The target is an IS200/IS605 family transposase: MKEKKRKISHCVYNINYHIVFCPKYRHSIFENELESELSRIFKDIAYNYGFEVLEYEIMPDHIHLFVSAPPTIAPTEIVKILKSISANRIFKTFPNLKKSKFWGSGLWSKGYYVGTAGAVSSEIIVKYIQNQKS

The starting binder is a 120-residue nanobody: QVQLQESGGGLVQPGGSLRLSCTASESLSNFRSMGWYRQISGKERELVARISIFFGPTDYSDSVKGRFTITRDNTKNTVYLQMNSLKRGDTAVYYCNARLRGDDDIRNIWGQGTQVTVSS

Here is the predicted structure of the unmutated complex.
């Protein structure tokens, strides 16, 4: 896949991140309606905050996102926005999920993976995912 | 229309092995991911294994980790599920699944299913 260059004031850029994060307790919950709603939510967030989801994969117990973003948004802020807004919207749409599986806690575990470039370091990502067992 | 053709199911003893194949009617590069789900009688369909075409990594349900391996052959538009150390609890209809690229909504394409029976 050829990378697409983008522009903002006085800057031509091609900045892409691979982001991975897991739900608290590493529940296997992202199926059917929940999976569909979550993918829609991530795309809406990206549109509203000026970045773009180029590719995604929603696994039952973790998320992969490949995003393009301007240099003016730090990757830590991108992840913070994705996690906080998606958790809020998912728990509003599926309130029984928060009570029954999260005991009123947040949706996402604290940690995440973020890397640059198109290549994926599967060893690091696997270790991160494995460490999310609680 | 995209079509998925499974093969390789059958009857096997506990501890035995089977290899399932799923051939797509078009290039694997047109899909976001491909994988295998199974439906144990009386239960909902569950993920067994998935391979992300773009991201590359494979993912397995906890119940099959270390025993099953998903692989692909892009030249044959085929994904495989090697199932080793089979248990009675693995008895199910196994469905190939592919997820399309390019649309806002998740689109799943399903095969017809192939029966795997593990009996003592």
């Amino acid at each position: 896949m050829k990378e697409k260059k983008r522009k903002i004031s006085h800057c031509v850029y091609n900045i892409n991140y691979h982001i991975v994060f897991c739900p608290k307790y590493r529940h296997s919950i992202f199926e059917n309606e929940l999976e569909s709603e979550l993918s829609r939510i991530f795309k809406d967030i990206a549109y509203n905050y000026g970045f773009e989801v180029l590719e995604y994969e929603i696994m039952p117990d973790h998320i992969h996102l490949f995003v393009s973003a301007p240099p003016t948004i730090a990757p830590t802020e991108i992840v913070k926005i994705l996690k906080s807004i998606s958790a809020n919207r998912i728990f509003k749409t599926f309130p029984n999920l928060k009570k029954s599986k999260f005991w009123g806690s947040g949706l996402w575990s604290k940690g995440y993976y973020v890397g640059t470039a198109g290549a994926v370091s599967s060893e690091i990502i696997v270790k991160y995912i494995q460490n999310q067992k609680s | 229309q995209v079509q998925l053709q499974e093969s390789g199911g059958g009857l096997v003893q506990p501890g035995g092995s089977l290899r399932l194949s799923c051939t797509a009617s078009e290039s694997l590069s047109n899909f976001r991911s491909m994988g295998w789900y199974r439906q144990i009688s009386g239960k909902e369909r569950e993920l067994v294994a998935r391979i992300s075409i773009f991201f590359g990594p494979t993912d397995y349900s906890d119940s099959v980790k270390g025993r099953f391996t998903i692989t692909r052959d892009n030249t044959k538009n085929t994904v495989y599920l090697q199932m080793n150390s089979l248990k009675r609890g693995d008895t199910a209809v196994y469905y190939c699944n592919a997820r399309l690229r390019g649309d806002d909504d998740i689109r799943n394409i399903w095969g017809q299913g192939t029966q795997v029976t593990v009996s003592s």

The site spans a set of target strands bearing His18, Glu55, Tyr56, Glu57, Met59, His64 and Phe66. Beside them lie a helix with Glu35, Ser39, Arg40 and Lys43, and loops with Glu31, Pro60 and Asp61.

All structures and effects on binding described here are computed, not measured. Each mutant is built on the template, meaning the best design up to that point, and compared with it. Residues are numbered sequentially along each chain, without an antibody numbering scheme.

## Mutant 1: D59F

With D59F in the binder's CDR2, the modelled interface improves greatly. The starting nanobody cannot be placed reliably on the target, whereas the mutant settles with Phe59 against target Met59, Pro60 and Asp61. An aromatic ring probably suits the nonpolar methionine and proline, and it removes a negative charge that would sit near Asp61. This mutant becomes the template.

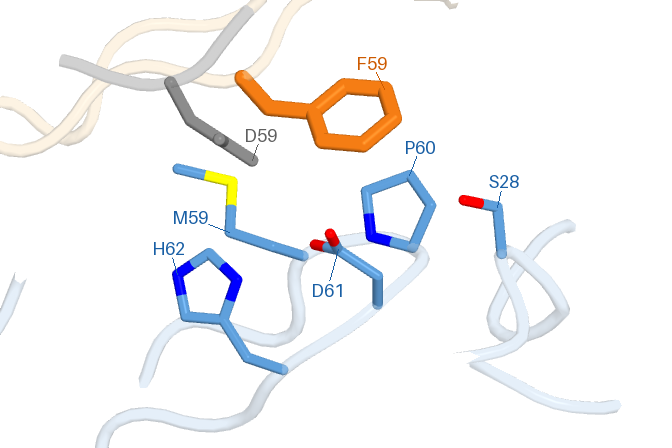
D59F beside target Met59, Pro60 and Asp61, with the old side chain in gray, the new one in orange and target residues in blue. Each close-up shows one of several predicted models, with close polar atoms joined by dashes; only those that persist from model to model count as bonds in the text.

## Mutant 2: S33K and R101W

Combining S33K in CDR1 with R101W in CDR3 is strongly disfavored by the calculation. In the template, Ser33 hydrogen-bonds to target Glu57 and Arg101 forms a salt bridge with target Glu55. Tryptophan cannot replace that charge pairing, which may be the problem, but the mutant's placement is too uncertain to apportion blame.

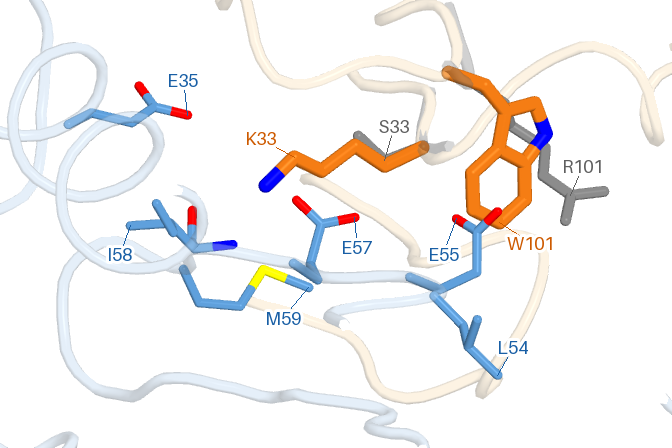
S33K and R101W laid onto the template's pose, near target Glu35, Glu55 and Glu57.

## Mutant 3: S33R, D103N and D105E

S33R, together with D103N and D105E in CDR3, gives a design that ranks lower. Arg33 looks well placed, making salt bridges with target Glu35 and Glu57 and a hydrogen bond to the backbone of target Ile58. Asn103 keeps the backbone hydrogen bond to target Lys43.

However, Glu105 drops the salt bridge that Asp105 made with target Arg40, and binder Asp104 and Ile106 also lose their hold on the helix. These CDR3 losses may outweigh the gains in CDR1.

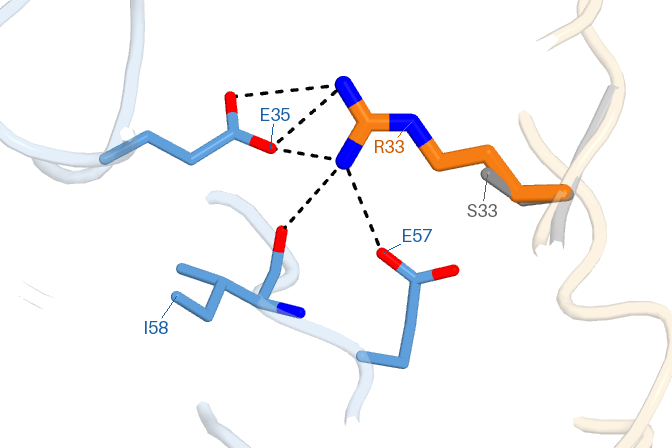
S33R with target Glu35, Glu57 and Ile58.

## Mutant 4: S33R and P57S

Pairing S33R with P57S in CDR2 is expected to help. Arg33 again trades serine's hydrogen bond for salt bridges with target Glu35 and Glu57. Binder Ser57 stays against target His64, as the proline did, and adds a hydrogen bond to it that proline could not offer.

The pose shifts, costing some contacts, including the salt bridge from binder Asp105 to target Arg40. Neither substitution can be credited alone, and both enter the template.

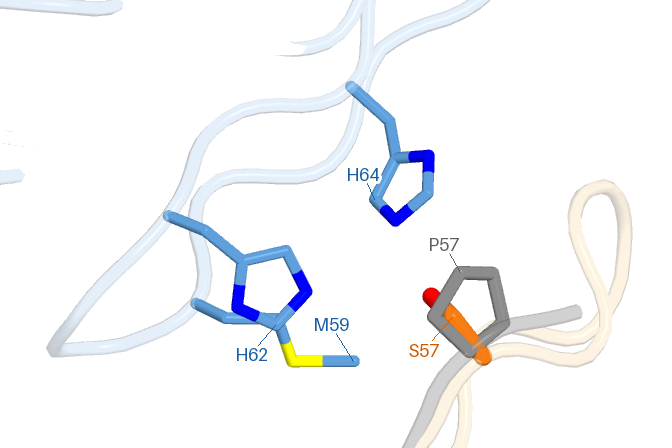
P57S near target Met59, His62 and His64, with the old binder laid onto the new pose.

## Mutant 5: T58D, F59D and D105A

The mutant carrying T58D, F59D and D105A ranks far lower. Binder Asp59 still meets target Met59 but no longer covers Pro60 and Asp61, and binder Asp58 gives up threonine's faint contact with target Met59 and His62. Position 105 is unengaged before and after. The binder moves, and the likeliest cause is the loss of the ring, perhaps compounded by added negative charge near an acidic loop.

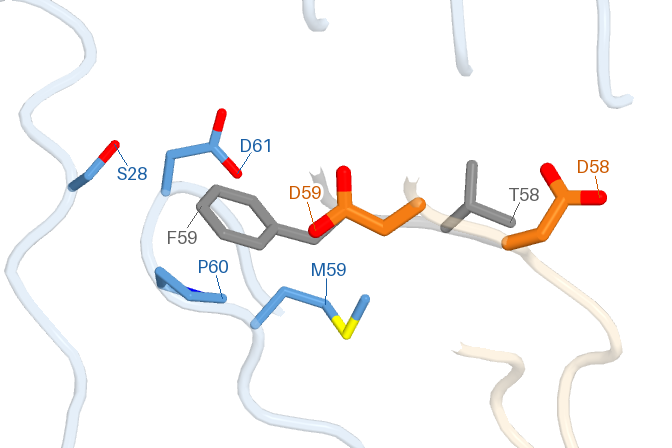
T58D and F59D near target Met59, Pro60 and Asp61.

## Mutant 6: N30S, F59D and D104P

When N30S, F59D and D104P are made together, the modelled interface deteriorates sharply. Binder positions 30 and 104 have no lasting contact with the target in either design. Asp59 again retains only target Met59, and in the shifted pose it lies close to the like charge of target Asp61. That points to F59D, although a proline could also distort CDR3.

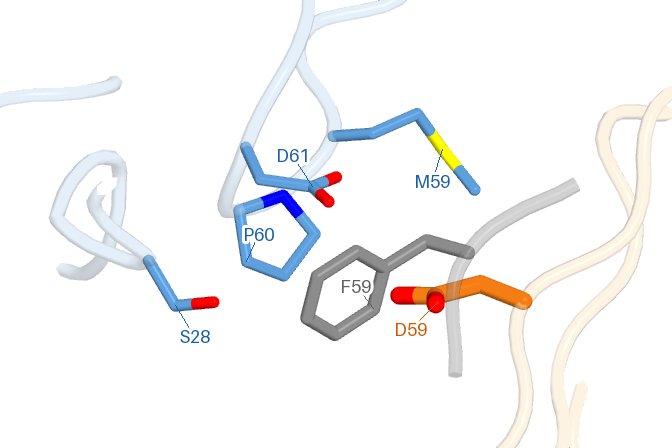
F59D with target Ser28, Met59, Pro60 and Asp61.

## Mutant 7: S52K, F55I and R101Y

S52K and F55I in CDR2, combined with R101Y, are expected to give a much weaker binder. All three positions are engaged in the template. Ser52 rests against target Glu57, Arg101 pairs with target Glu55, and binder Phe55 spreads across the target strands, including His18, Tyr56, His64 and Phe66. The mutant has no dependable pose, so the damage cannot be traced to any one change.

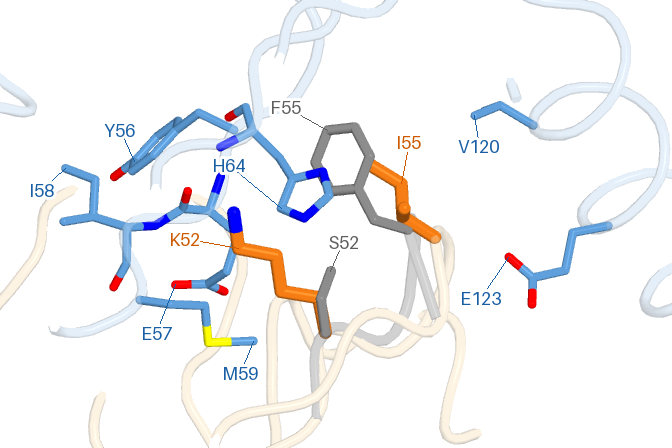
S52K and F55I laid onto the template's pose, near target Tyr56, Glu57, Met59 and His64.

## Mutant 8: S27A and S57L

The calculation strongly disfavors S27A with S57L. Binder position 27 stays clear of the target. Leu57 still touches target His64 but cannot make serine's hydrogen bond, and as the pose shifts, binder Leu47, Arg50 and Phe55 each lose some packing. Since proline also fared less well in its own context, this spot may suit a small polar side chain.

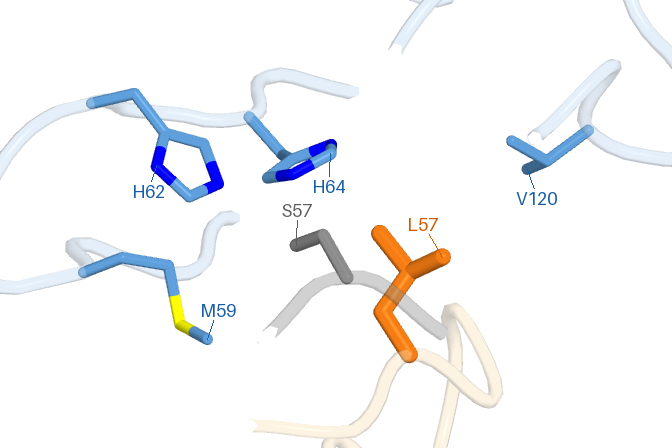
S57L beside target Met59, His62 and His64.

## Mutant 9: D104F and I106G

D104F and I106G, both in CDR3, leave the ranking about the same. Neither original residue holds the target persistently in this template. Phe104 now leans on target Lys43, while binder Asp103 loses its backbone hydrogen bond to that lysine, so gain and loss may cancel. The template is kept.

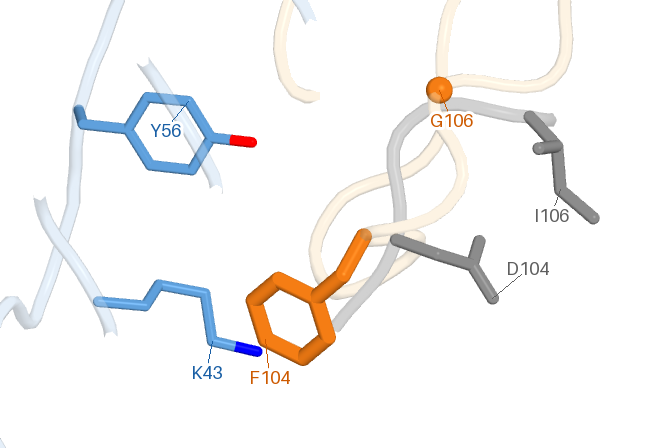
D104F and I106G near target Lys43 and Tyr56.

## Mutant 10: R99K

On its own, R99K in CDR3 makes little difference to the calculation. Arg99 forms a salt bridge with target Glu35, which the shorter lysine only grazes. That bridge seems dispensable here, perhaps because binder Arg32 and Arg33 also pair with Glu35. The substitution is not adopted.

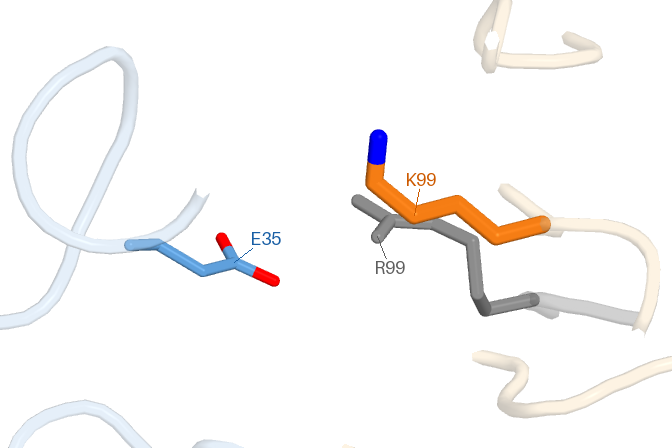
R99K next to target Glu35.

## Mutant 11: D104F

D104F alone is expected to neither help nor hurt. The ring reaches target Ser39 and Lys43, which the aspartate did not engage, but binder Asp103 again loses its hydrogen bond to Lys43. It looks like another even exchange, and the template stands.

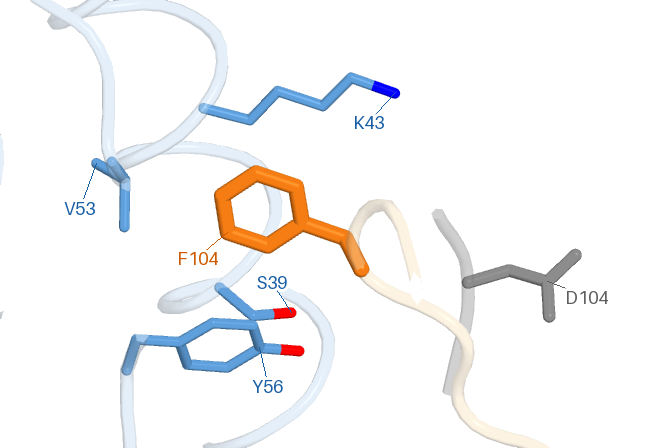
D104F with target Ser39, Lys43, Val53 and Tyr56.

## Mutant 12: R32I

R32I in CDR1 is expected to hurt badly. Isoleucine preserves the arginine's contact with target Tyr56 but forfeits its salt bridges to target Glu35 and Glu57. The pose shifts, and both CDR2 and CDR3 lose contacts. This single substitution suggests that the charge of Arg32 helps position the whole nanobody.

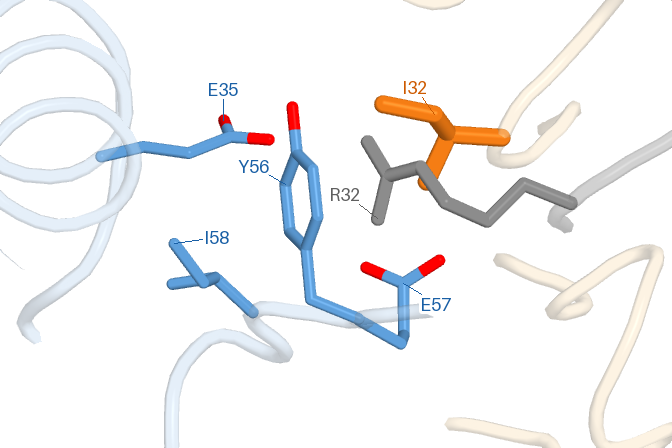
R32I among target Glu35, Tyr56 and Glu57.

## Mutant 13: R50V, R99K and D104F

R50V in CDR2, joined by R99K and D104F, is favored by the calculation. Val50 keeps the contact with target Met59 using a compact, nonpolar side chain, and Lys99 makes a full salt bridge with target Glu35. Phe104 now nestles among target Ser39, Lys43, Val53 and Tyr56, with a backbone hydrogen bond to Ser39.

Meanwhile, binder Arg33 swaps its salt bridges with target Glu35 and Glu57 for one with Glu31, which also accepts a hydrogen bond from binder Tyr37. R99K and D104F were each neutral alone, so the gain could come from R50V, perhaps by making room for this rearrangement, or from the combination. All three are carried forward.

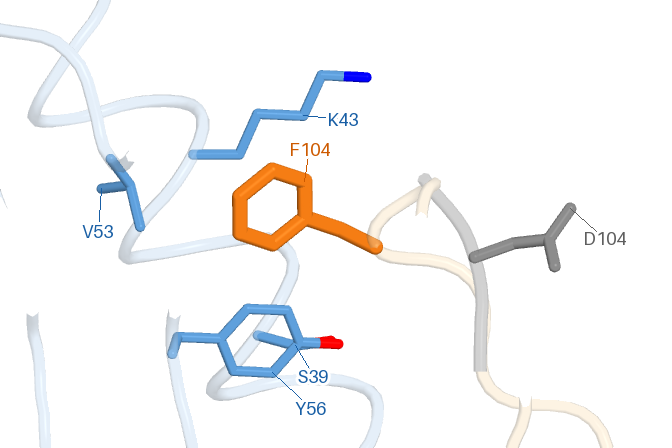
D104F amid target Ser39, Lys43, Val53 and Tyr56.

## Mutant 14: F59L

With F59L, the design ranks lower. Binder Phe59 spans target Ser28, Pro60 and Asp61 in this template, while leucine reaches only Pro60. The hydrogen bond from binder Tyr37 to target Glu31 also disappears. Being hydrophobic is apparently not enough here, and the breadth of the ring seems to matter.

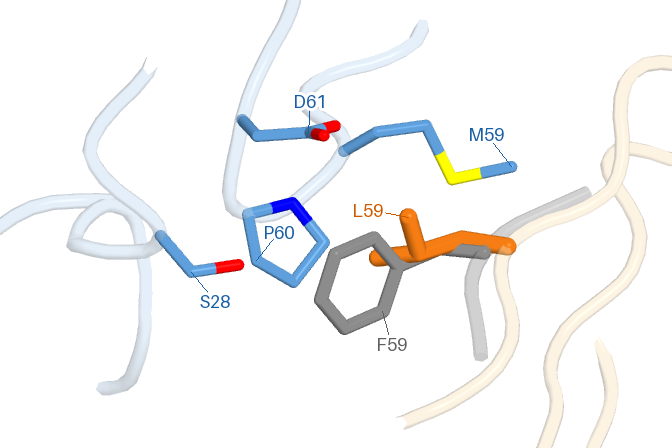
F59L facing target Ser28, Met59, Pro60 and Asp61.

## Mutant 15: F104Y

The modelled interface holds roughly steady with F104Y. Tyrosine retains the backbone hydrogen bond to target Ser39 and the contacts with Lys43 and Tyr56, though not Val53. Binder Asp105 regains its salt bridge with target Arg40, while Tyr37 lets go of target Glu31. Either ring appears acceptable, and Phe104 stays in the template.

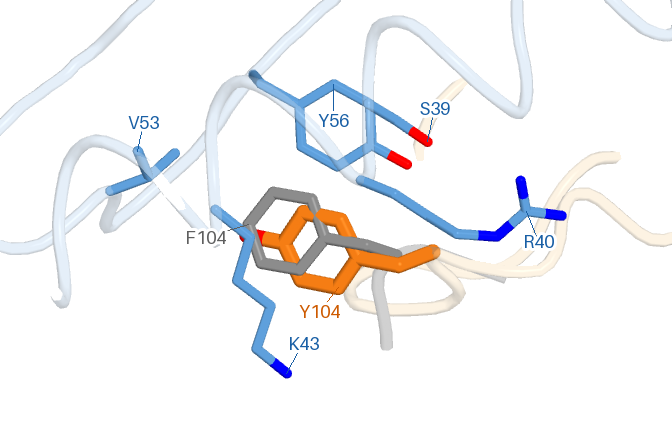
F104Y with target Ser39, Arg40, Lys43, Val53 and Tyr56.

## Mutant 16: F55L and I106Y

F55L plus I106Y is expected to be a far weaker binder. Leu55 still touches target Glu57, His64 and Phe66 but falls short of His18, Glu55 and Tyr56. Where binder Ile106 lay against target Glu35 and Ser39, the bulkier tyrosine meets Ser36 instead. The pose moves, and binder Arg33 and Tyr37 both release target Glu31. Either substitution could contribute.

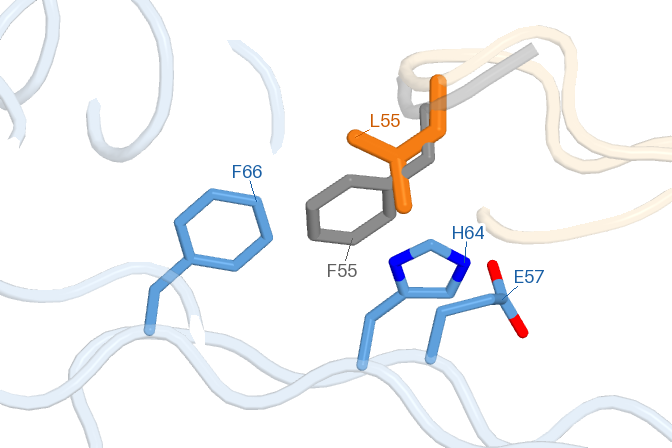
F55L near target Glu57, His64 and Phe66, with the old binder laid onto the new pose.

## Mutant 17: R33K

The calculation disfavors R33K. Lysine keeps the hydrogen bond to the backbone of target Ile58, but pairs with Glu35 and Glu57 in place of Glu31 and loses contact with Met59. Binder Tyr37, Ser52 and Lys99 each lose a polar interaction with these glutamates. Arginine's longer reach may spread the binder's positive charge more usefully, whereas lysine competes for partners already taken.

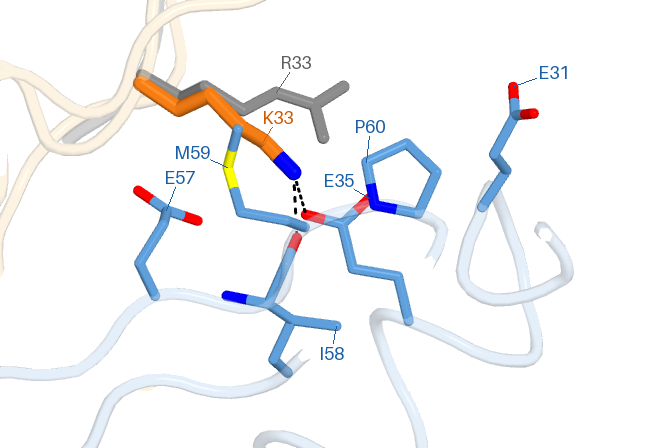
R33K with target Glu31, Glu35, Glu57, Ile58 and Met59.

## Mutant 18: F55S

Under F55S, the modelled interface deteriorates. Serine offers a hydrogen bond to target His64 in exchange for the ring's broad contact across the strands, and binder Arg32 loses its salt bridges to target Glu35 and Glu57. This isolated change supports a need for a large ring at binder position 55. The drop is smaller than with F55L and I106Y, hinting that Tyr106 added to that loss.

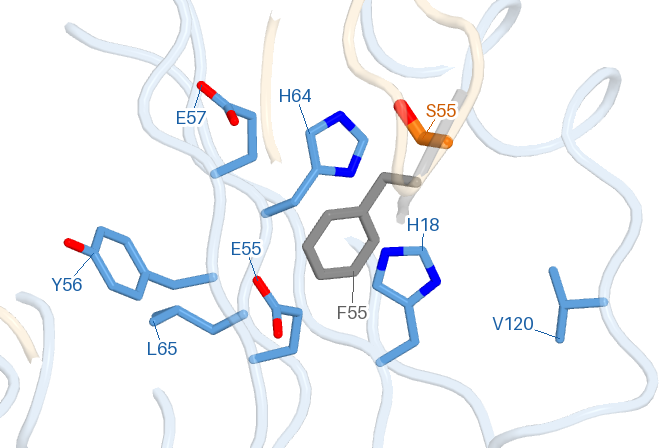
F55S near target His18, Glu55, Tyr56, Glu57 and His64.

## The final design

The best design overall is mutant 13, which carries S33R, R50V, P57S, D59F, R99K and D104F. It ranks far above the start, and its interface is predicted with confidence.

Its sequence is: QVQLQESGGGLVQPGGSLRLSCTASESLSNFRRMGWYRQISGKERELVAVISIFFGSTFYSDSVKGRFTITRDNTKNTVYLQMNSLKRGDTAVYYCNAKLRGDFDIRNIWGQGTQVTVSS

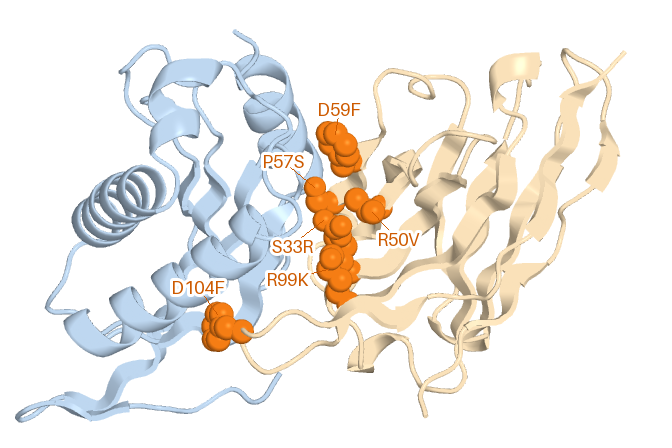
The whole final complex, with the target in pale blue, the binder in pale orange and the side chains that differ from the start as orange spheres.

## What this target wants

The predictions favor aromatic rings in CDR2. Binder Phe55 covers the target strands around His18, Tyr56, His64 and Phe66, with Phe54 alongside, and binder Phe59 covers the loop at Pro60 and Asp61. Between them, a small polar Ser57 fits beside target His62 and His64, while Val50 meets target Met59.

They also favor positive charges facing the target's glutamates: Arg32 for Glu35 and Glu57, Arg33 for Glu31, Lys99 for Glu35, and Arg101 for Glu55. The evidence is clearest at positions 32 and 33, since Arg101 was only replaced alongside other changes. In CDR3, either phenylalanine or tyrosine at 104 suits the patch by target Ser39 and Lys43, though the ring alone brought no predicted gain.

The calculations argue against shrinking the rings at binder positions 55 and 59, placing an acid near target Asp61, removing the charge at 32, or using lysine at 33. With less certainty, they also discourage leucine at 57 and aromatic replacements for Arg101.